# Mutations at the interface between a nanobody and the Doc toxin

Target, the bacterial toxin Doc (death on curing protein): MIVRIAAKAERDLEAIGDRIAVDNPARALGFVSELRDKCFGLADFPERFPLVPRYEAHGVRHRVHGSYLIFYRVQPEIVFHVLHGATDYADVRFAS

Starting binder, a 120-residue nanobody: DVQLVESGGGLVQAGGSLRLSCAASGFTIKDADTYWGRQAPGKGREWVSFIDSGSGSTAYASSVKGRFTISRDNAKNTLYLQMNNLKPEDTALYYCAKDGPEEGGGRSSWGQGTQVTVSS

Co-folded model of the target and the binder:
């Protein structure tokens, strides 16, 4: 399965990298690369990761990396957000 | 280069137990999401269990939940699958796998597998 990263998820990744780079530029590059690898690692068996509570009918799933959550759907396979786990995602619109 | 070598398979009677091992090299198992998959004769590959690199959280396919336990030993760079209460339906080639990087489109690296055969 080919994984797409939506524009808003790309902006999330950039913002995460920029935030870390304030204090540690080298770590920012590595961490964003780790997040990107986990996004693309959804190519095989993306159903391994749980459905997000209250969004099960929409097929929204999340995968954890560090303190961050990678939000995606399987059909079509698209990563549409990467948010800090402390974010109140009940207020975040999971629009495709 | 990434290598995954499975061992511990064999012939076992229904109700029995086996412990599979997967020795990893070319990457640090603590830093990678790894999982067990299997392929029964004439069937496609299916995932069995995974362990999250960061949190250590585990998940299981519904067909094995409560019977199988995934674990890892980071010091030995080794992934394990404890299989209890085995059933004939569990007969398959079992392989461990590592999620792939962006450069390969995320496609997993796989071992050659170890055969598990459960007789009734």
């Amino acid at each position: 399965m080919i994984v797409r990263i939506a524009a808003k998820a790309e902006r999330d990744l950039e913002a995460i990298g920029d935030r870390i780079a304030v204090d540690n530029p080298a770590r920012a590059l590595g961490f964003v690369s780790e997040l990107r690898d986990k996004c693309f690692g959804l190519a095989d068996f993306p159903e391994r990761f749980p459905l997000v509570p209250r969004y099960e009918a929409h097929g929204v799933r999340h995968r954890v990396h560090g303190s961050y959550l990678i939000f995606y759907r399987v059909q079509p396979e698209i990563v549409f957000h990467v948010l800090h786990g402390a974010t109140d995602y009940a207020d975040v619109r999971f629009a495709s | 280069d990434v290598q995954l070598v499975e061992s511990g398979g064999g012939l076992v009677q229904a109700g029995g137990s086996l412990r599979l091992s997967c020795a990893a090299s070319g990457f640090t198992i603590k830093d990678a999401d790894t999982y067990w998959g299997r392929q029964a004769p004439g069937k496609g590959r299916e995932w069995v269990s995974f362990i999250d690199s960061g949190s250590g959280s585990t998940a299981y396919a519904s067909s094995v939940k409560g019977r199988f336990t995934i674990s890892r030993d980071n010091a030995k760079n080794t992934l394990y699958l404890q299989m209890n209460n085995l059933k004939p339906e569990d007969t398959a080639l079992y392989y461990c796998a590592k999620d792939g990087p962006e450069e390969g489109g995320g496609r997993s690296s796989w071992g050659q597998g170890t055969q598990v055969t459960v007789s009734s």

The site on Doc combined a helical stretch (R36 to A43), the following loop (D44, F45), and nearby R48, F49 and R63. The nanobody met it with acidic and aromatic side chains from its three binding loops, CDR1 to CDR3, and its framework. Numbering is sequential along each chain, and target residues are prefixed with "Doc" below. All structures and outcomes were computed predictions, untested by experiment.

## Trial 1: D52G

D52, in CDR2, formed a salt bridge with Doc K38. Glycine here sharply lowered predicted affinity. No reliable pose emerged, perhaps because the charge pair had anchored the loop.

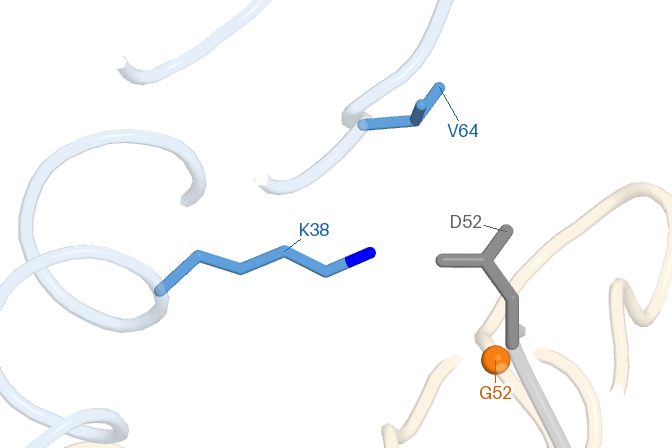
D52G overlaid on the earlier pose near Doc K38 and V64, with the old side chain gray, the new residue orange and target residues blue. Dashes in these pictures mark polar contacts in a single prediction; the text goes by what most predictions agree on, which may be fewer bonds.

## Trial 2: G106L

G106, in CDR3, grazed Doc F40, G41, A43 and D44. Against the starting design, leucine was computed to be strongly negative for binding. The nanobody could not be placed with confidence, suggesting little room for the added bulk.

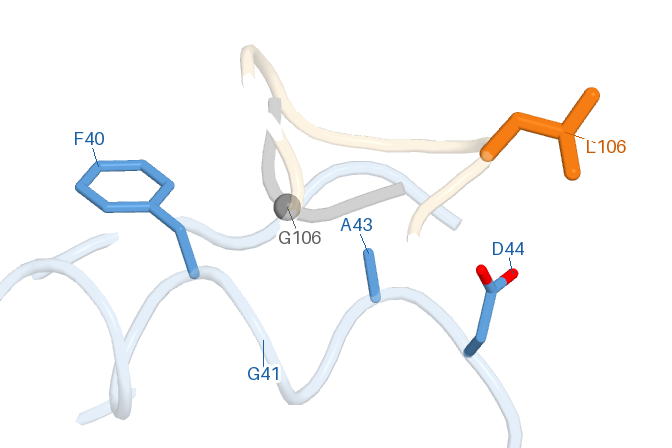
G106L overlaid on the earlier pose, beside Doc F40, G41, A43 and D44.

## Trial 3: G106P

Proline replaced the same glycine beside the Doc helix. The predicted consequence was greatly weakened binding, with no dependable pose. Proline's ring may have crowded the helix or prevented a backbone shape open to glycine.

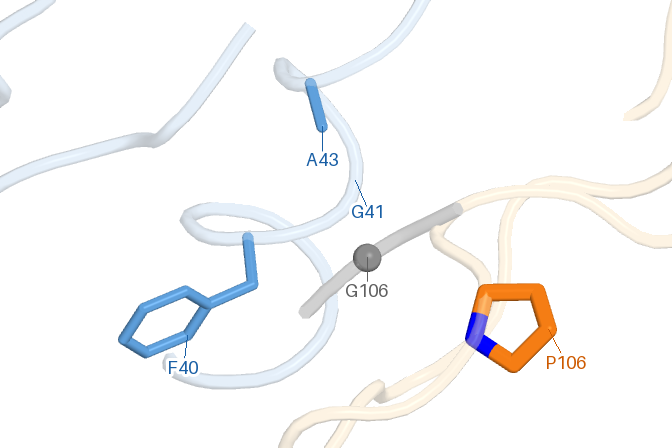
G106P overlaid on the earlier pose, beside Doc F40, G41 and A43.

## Trial 4: R107Y

R107, in CDR3, only brushed Doc A43 and D44. Modelled with the target, the tyrosine variant seemed a much weaker binder. Its placement was uncertain, and arginine's marginal contacts did not explain the loss.

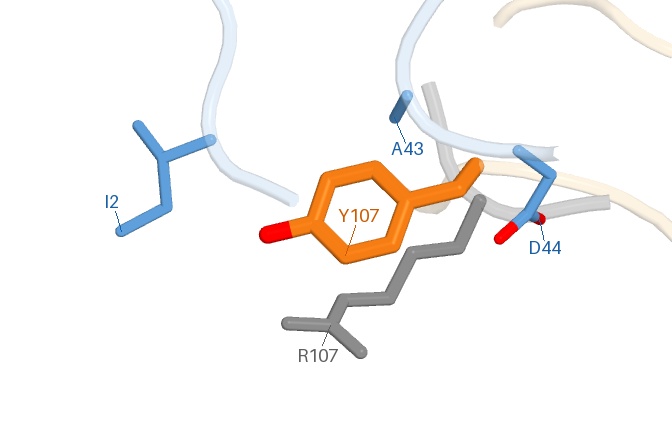
R107Y overlaid on the earlier pose, near Doc I2, A43 and D44.

## Trial 5: E102Q

E102, in CDR3, formed a salt bridge with Doc R36, rested against Doc F40 and shared a backbone hydrogen bond with the like-charged Doc D37. The glutamine variant was expected to lose affinity. It had no convincing pose, and since glutamine roughly preserves glutamate's shape, the missing charge was the likely cause.

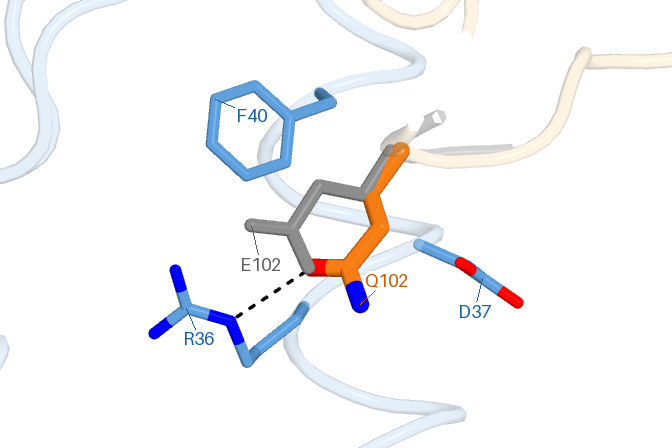
E102Q with Doc R36, D37 and F40.

## Trial 6: E102L

Leucine replaced the same glutamate beside Doc R36 and F40. It lowered predicted affinity steeply and left the pose unresolved. A hydrophobic side chain apparently could not substitute for the salt bridge.

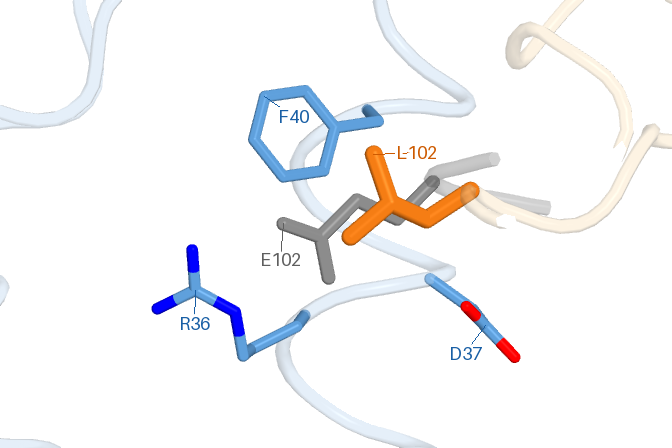
E102L with Doc R36, D37 and F40.

## Trial 7: S108G

S108, in CDR3, made hydrogen bonds to Doc D44, including through the backbone. The computed effect of glycine was strongly negative for binding, and no clear pose remained. Removing the hydroxyl and loosening the backbone may both have disturbed these bonds.

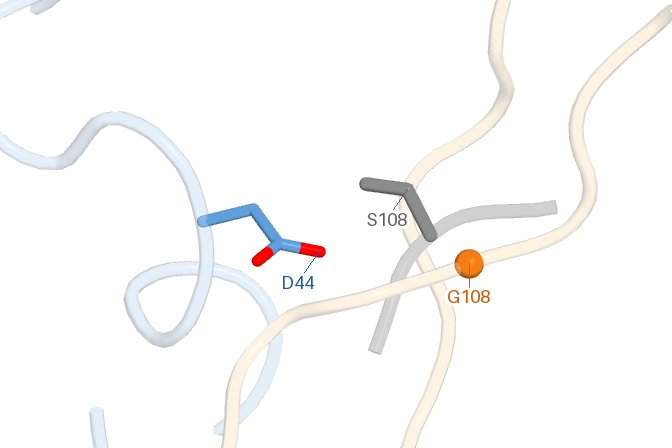
S108G overlaid on the earlier pose, beside Doc D44.

## Trial 8: G106V

Valine was placed where G106 skimmed Doc F40, G41, A43 and D44. The predicted consequence was severely weakened binding, without a trustworthy pose. As with leucine and proline, either space or backbone freedom was probably limiting.

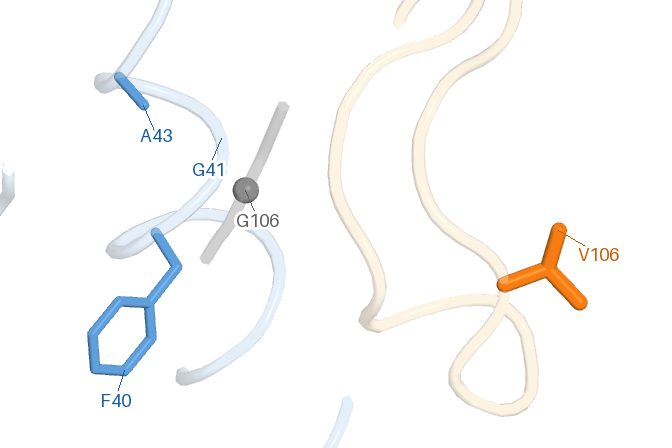
G106V overlaid on the earlier pose, beside Doc F40, G41 and A43.

## Trial 9: E103M

E103, in CDR3, lay near the like-charged Doc D37. In the modelled complex, the methionine variant seemed a far weaker binder and had no well-defined position. The contacts offered no explanation, since removing a repulsion would ordinarily help.

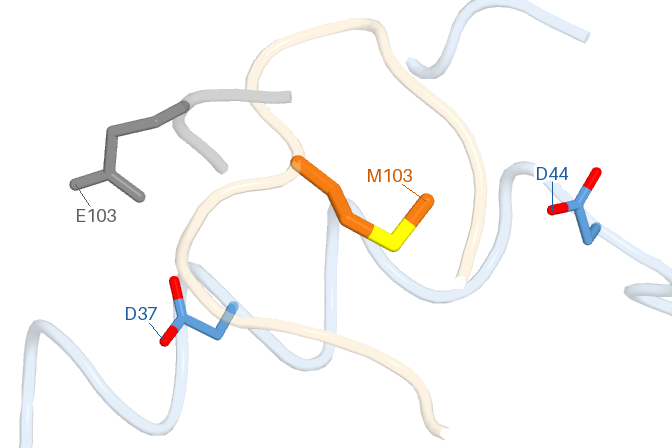
E103M overlaid on the earlier pose, near Doc D37 and D44.

## Trial 10: G54Y

G54, in CDR2, had no consistent contact with Doc. The tyrosine variant was predicted to gain substantial affinity and became the best design so far. Its ring lay against Doc H65 and G66, probably extending the interface over unused surface.

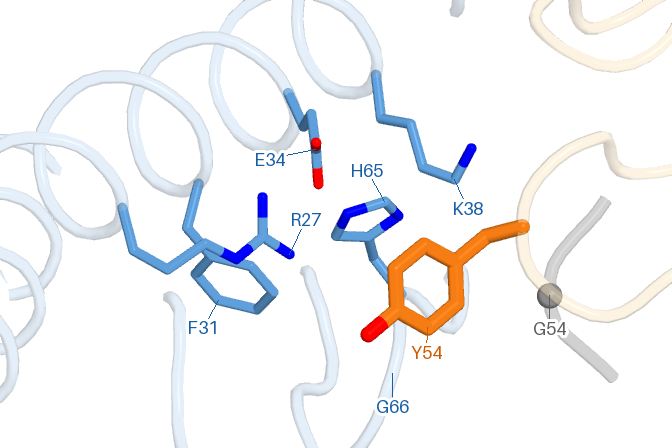
G54Y with Doc R27, F31, E34, K38, H65 and G66.

## Trial 11: G106Y

With Y54 carried forward, tyrosine replaced G106 at its glancing contact with Doc F40, G41, A43 and D44. This greatly lowered predicted affinity and gave no credible pose, again suggesting a need for glycine's smallness or flexibility.

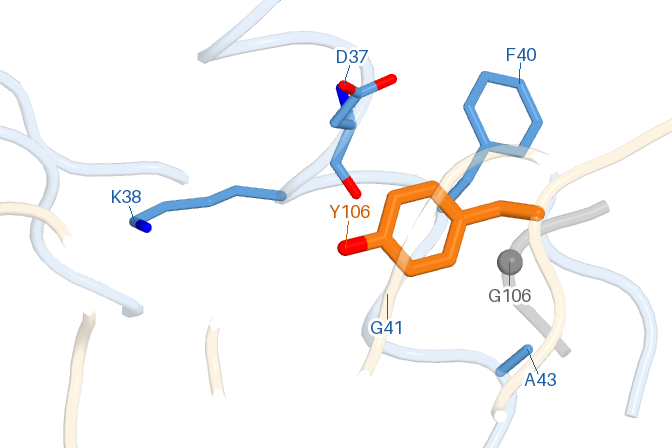
G106Y overlaid on the earlier pose, near Doc D37, K38, F40, G41 and A43.

## Trial 12: D99F

D99, in CDR3, formed salt bridges with Doc R48 and R63. Against the best design so far, phenylalanine was computed to be strongly negative for binding. The ring packed against Doc G41, D44 and R48. Among other shifts, binder D52 paired with Doc R63 and binder Y35 lost contact with Doc R48. The new contacts apparently could not repay the lost bridges.

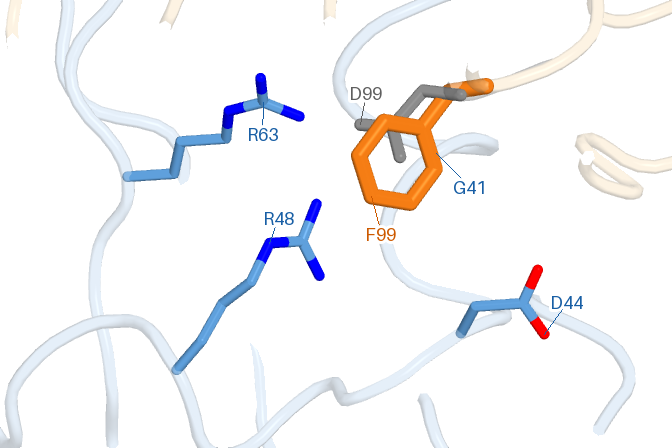
D99F with Doc G41, D44, R48 and R63.

## Trial 13: E102N

Asparagine replaced E102, which engaged Doc R36, D37 and F40. The predicted consequence was much weaker binding. N102 kept no stable target contact, and binder E103 no longer lay near Doc D37. Like glutamine and leucine, asparagine lacks the charge that probably held this segment to Doc R36.

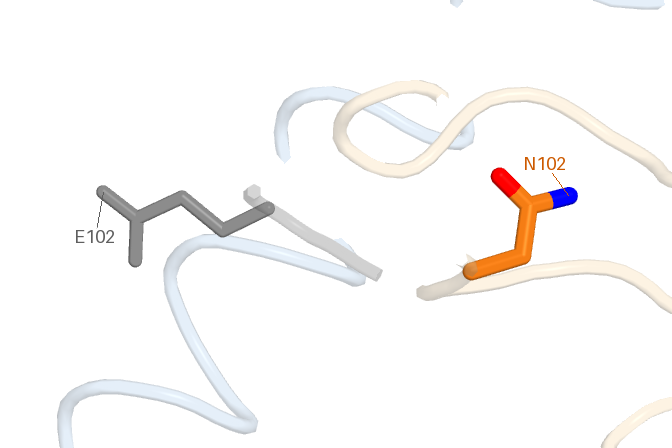
E102N, with the old binder overlaid on the new pose and no Doc residue close enough to draw.

## Trial 14: P101T

P101, in CDR3, made only faint contact with Doc D37. Modelled with the target, the threonine variant seemed a stronger binder and was carried forward. T101 packed against Doc D37, while binder E103 no longer sat near that like charge. Closer packing, reduced repulsion or a freer backbone could each have contributed.

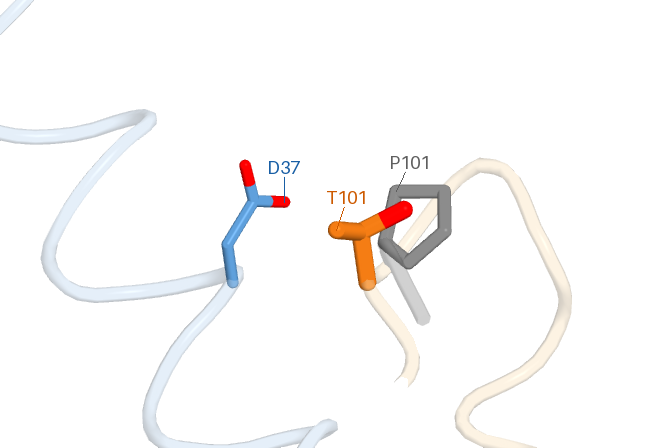
P101T with Doc D37.

## Trial 15: S108R

Arginine replaced S108, still hydrogen-bonded to Doc D44. The variant was expected to lose much affinity. R108 packed against Doc D44 and formed a salt bridge with it, and binder Y54 reached Doc F31, but serine's hydrogen bonds vanished. Their close geometry seemingly mattered more than complementary charge.

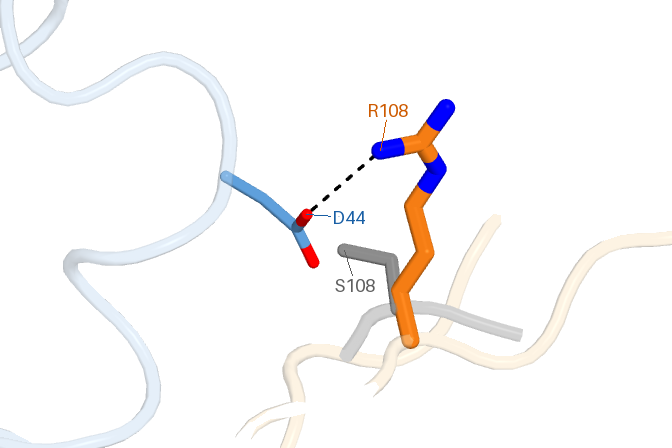
S108R with Doc D44.

## Trial 16: D99Y

Tyrosine replaced the aspartate bridging Doc R48 and R63. It lowered predicted affinity. Y99 lay against Doc D44 and R48 and hydrogen-bonded to the latter, while binder D52 paired with Doc R63 and binder F50 lost contact with Doc R48. A neutral hydroxyl was probably only a partial substitute for a carboxylate.

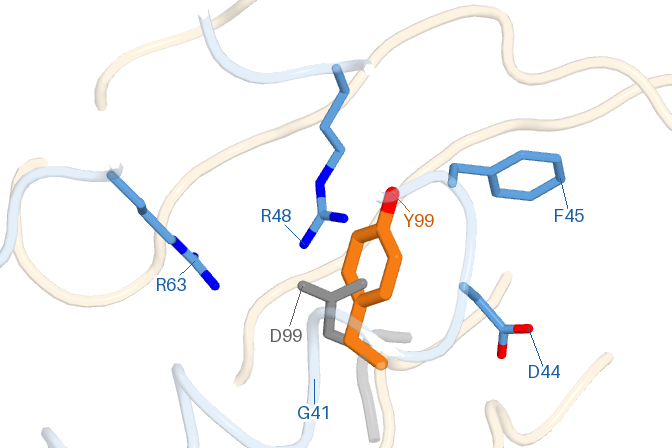
D99Y with Doc G41, D44, F45, R48 and R63.

## Trial 17: D99E

Glutamate lengthened the side chain facing Doc R48 and R63 by one methylene. The computed effect was positive for binding, and the mutation was kept. E99 retained both salt bridges and added packing against Doc G41, so greater reach with the same charge was the likely advantage.

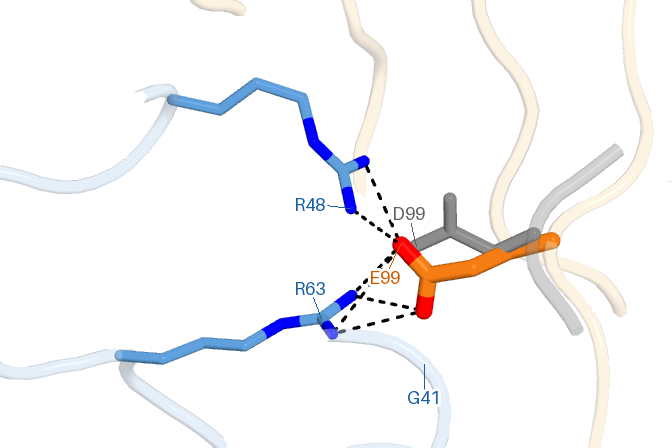
D99E with Doc G41, R48 and R63.

## Trial 18: F50T

F50, in CDR2, rested against Doc R48 and F49. With threonine, predicted binding was roughly preserved, and the best design so far stayed unchanged. T50 hydrogen-bonded to Doc R48 and the binder's framework R45 met Doc F45, perhaps offsetting the lost aromatic packing.

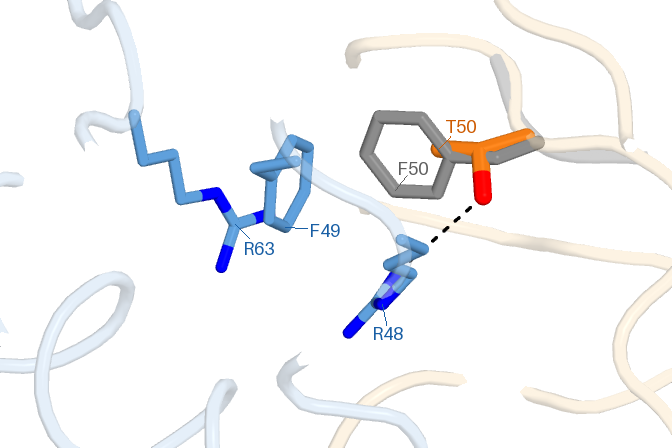
F50T with Doc R48, F49 and R63.

## The design carrying G54Y, P101T and D99E

The best design overall had a confidently modelled interface and was predicted to bind far better than the start.

Its sequence: DVQLVESGGGLVQAGGSLRLSCAASGFTIKDADTYWGRQAPGKGREWVSFIDSYSGSTAYASSVKGRFTISRDNAKNTLYLQMNNLKPEDTALYYCAKEGTEEGGGRSSWGQGTQVTVSS

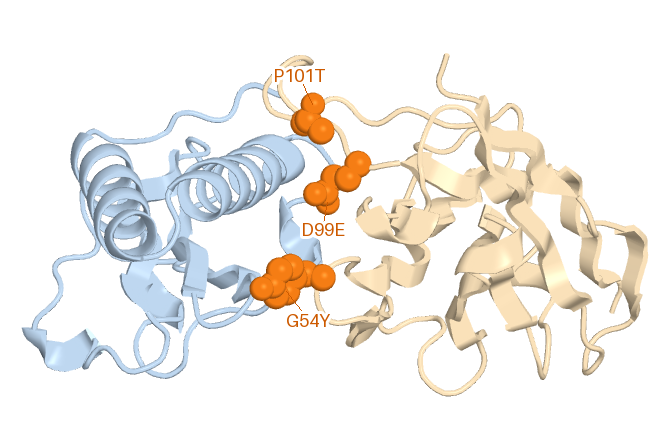
The final complex, with Doc pale blue, the nanobody pale orange and the side chains from G54Y, P101T and D99E as orange spheres.

The predictions favored acidic side chains opposite Doc's basic residues: D52 for Doc K38, E102 for Doc R36, and an acid at 99, preferably glutamate, for Doc R48 and R63. Around these, they favored tyrosine at 54 against Doc F31, H65 and G66, threonine at 101 against Doc D37, and a small hydrogen-bonding serine at 108 for Doc D44. Position 50 accepted phenylalanine or threonine. Binder D33 also paired with Doc K38 and R63, and binder Y35 and W47 covered Doc F45, although these positions were never varied.

The predictions disfavored removing the charge at binder positions 52, 99 or 102, replacing G106, or exchanging S108 for glycine or arginine. They also disfavored E103M and R107Y, so a faint or apparently repulsive contact was no assurance that a residue could be replaced.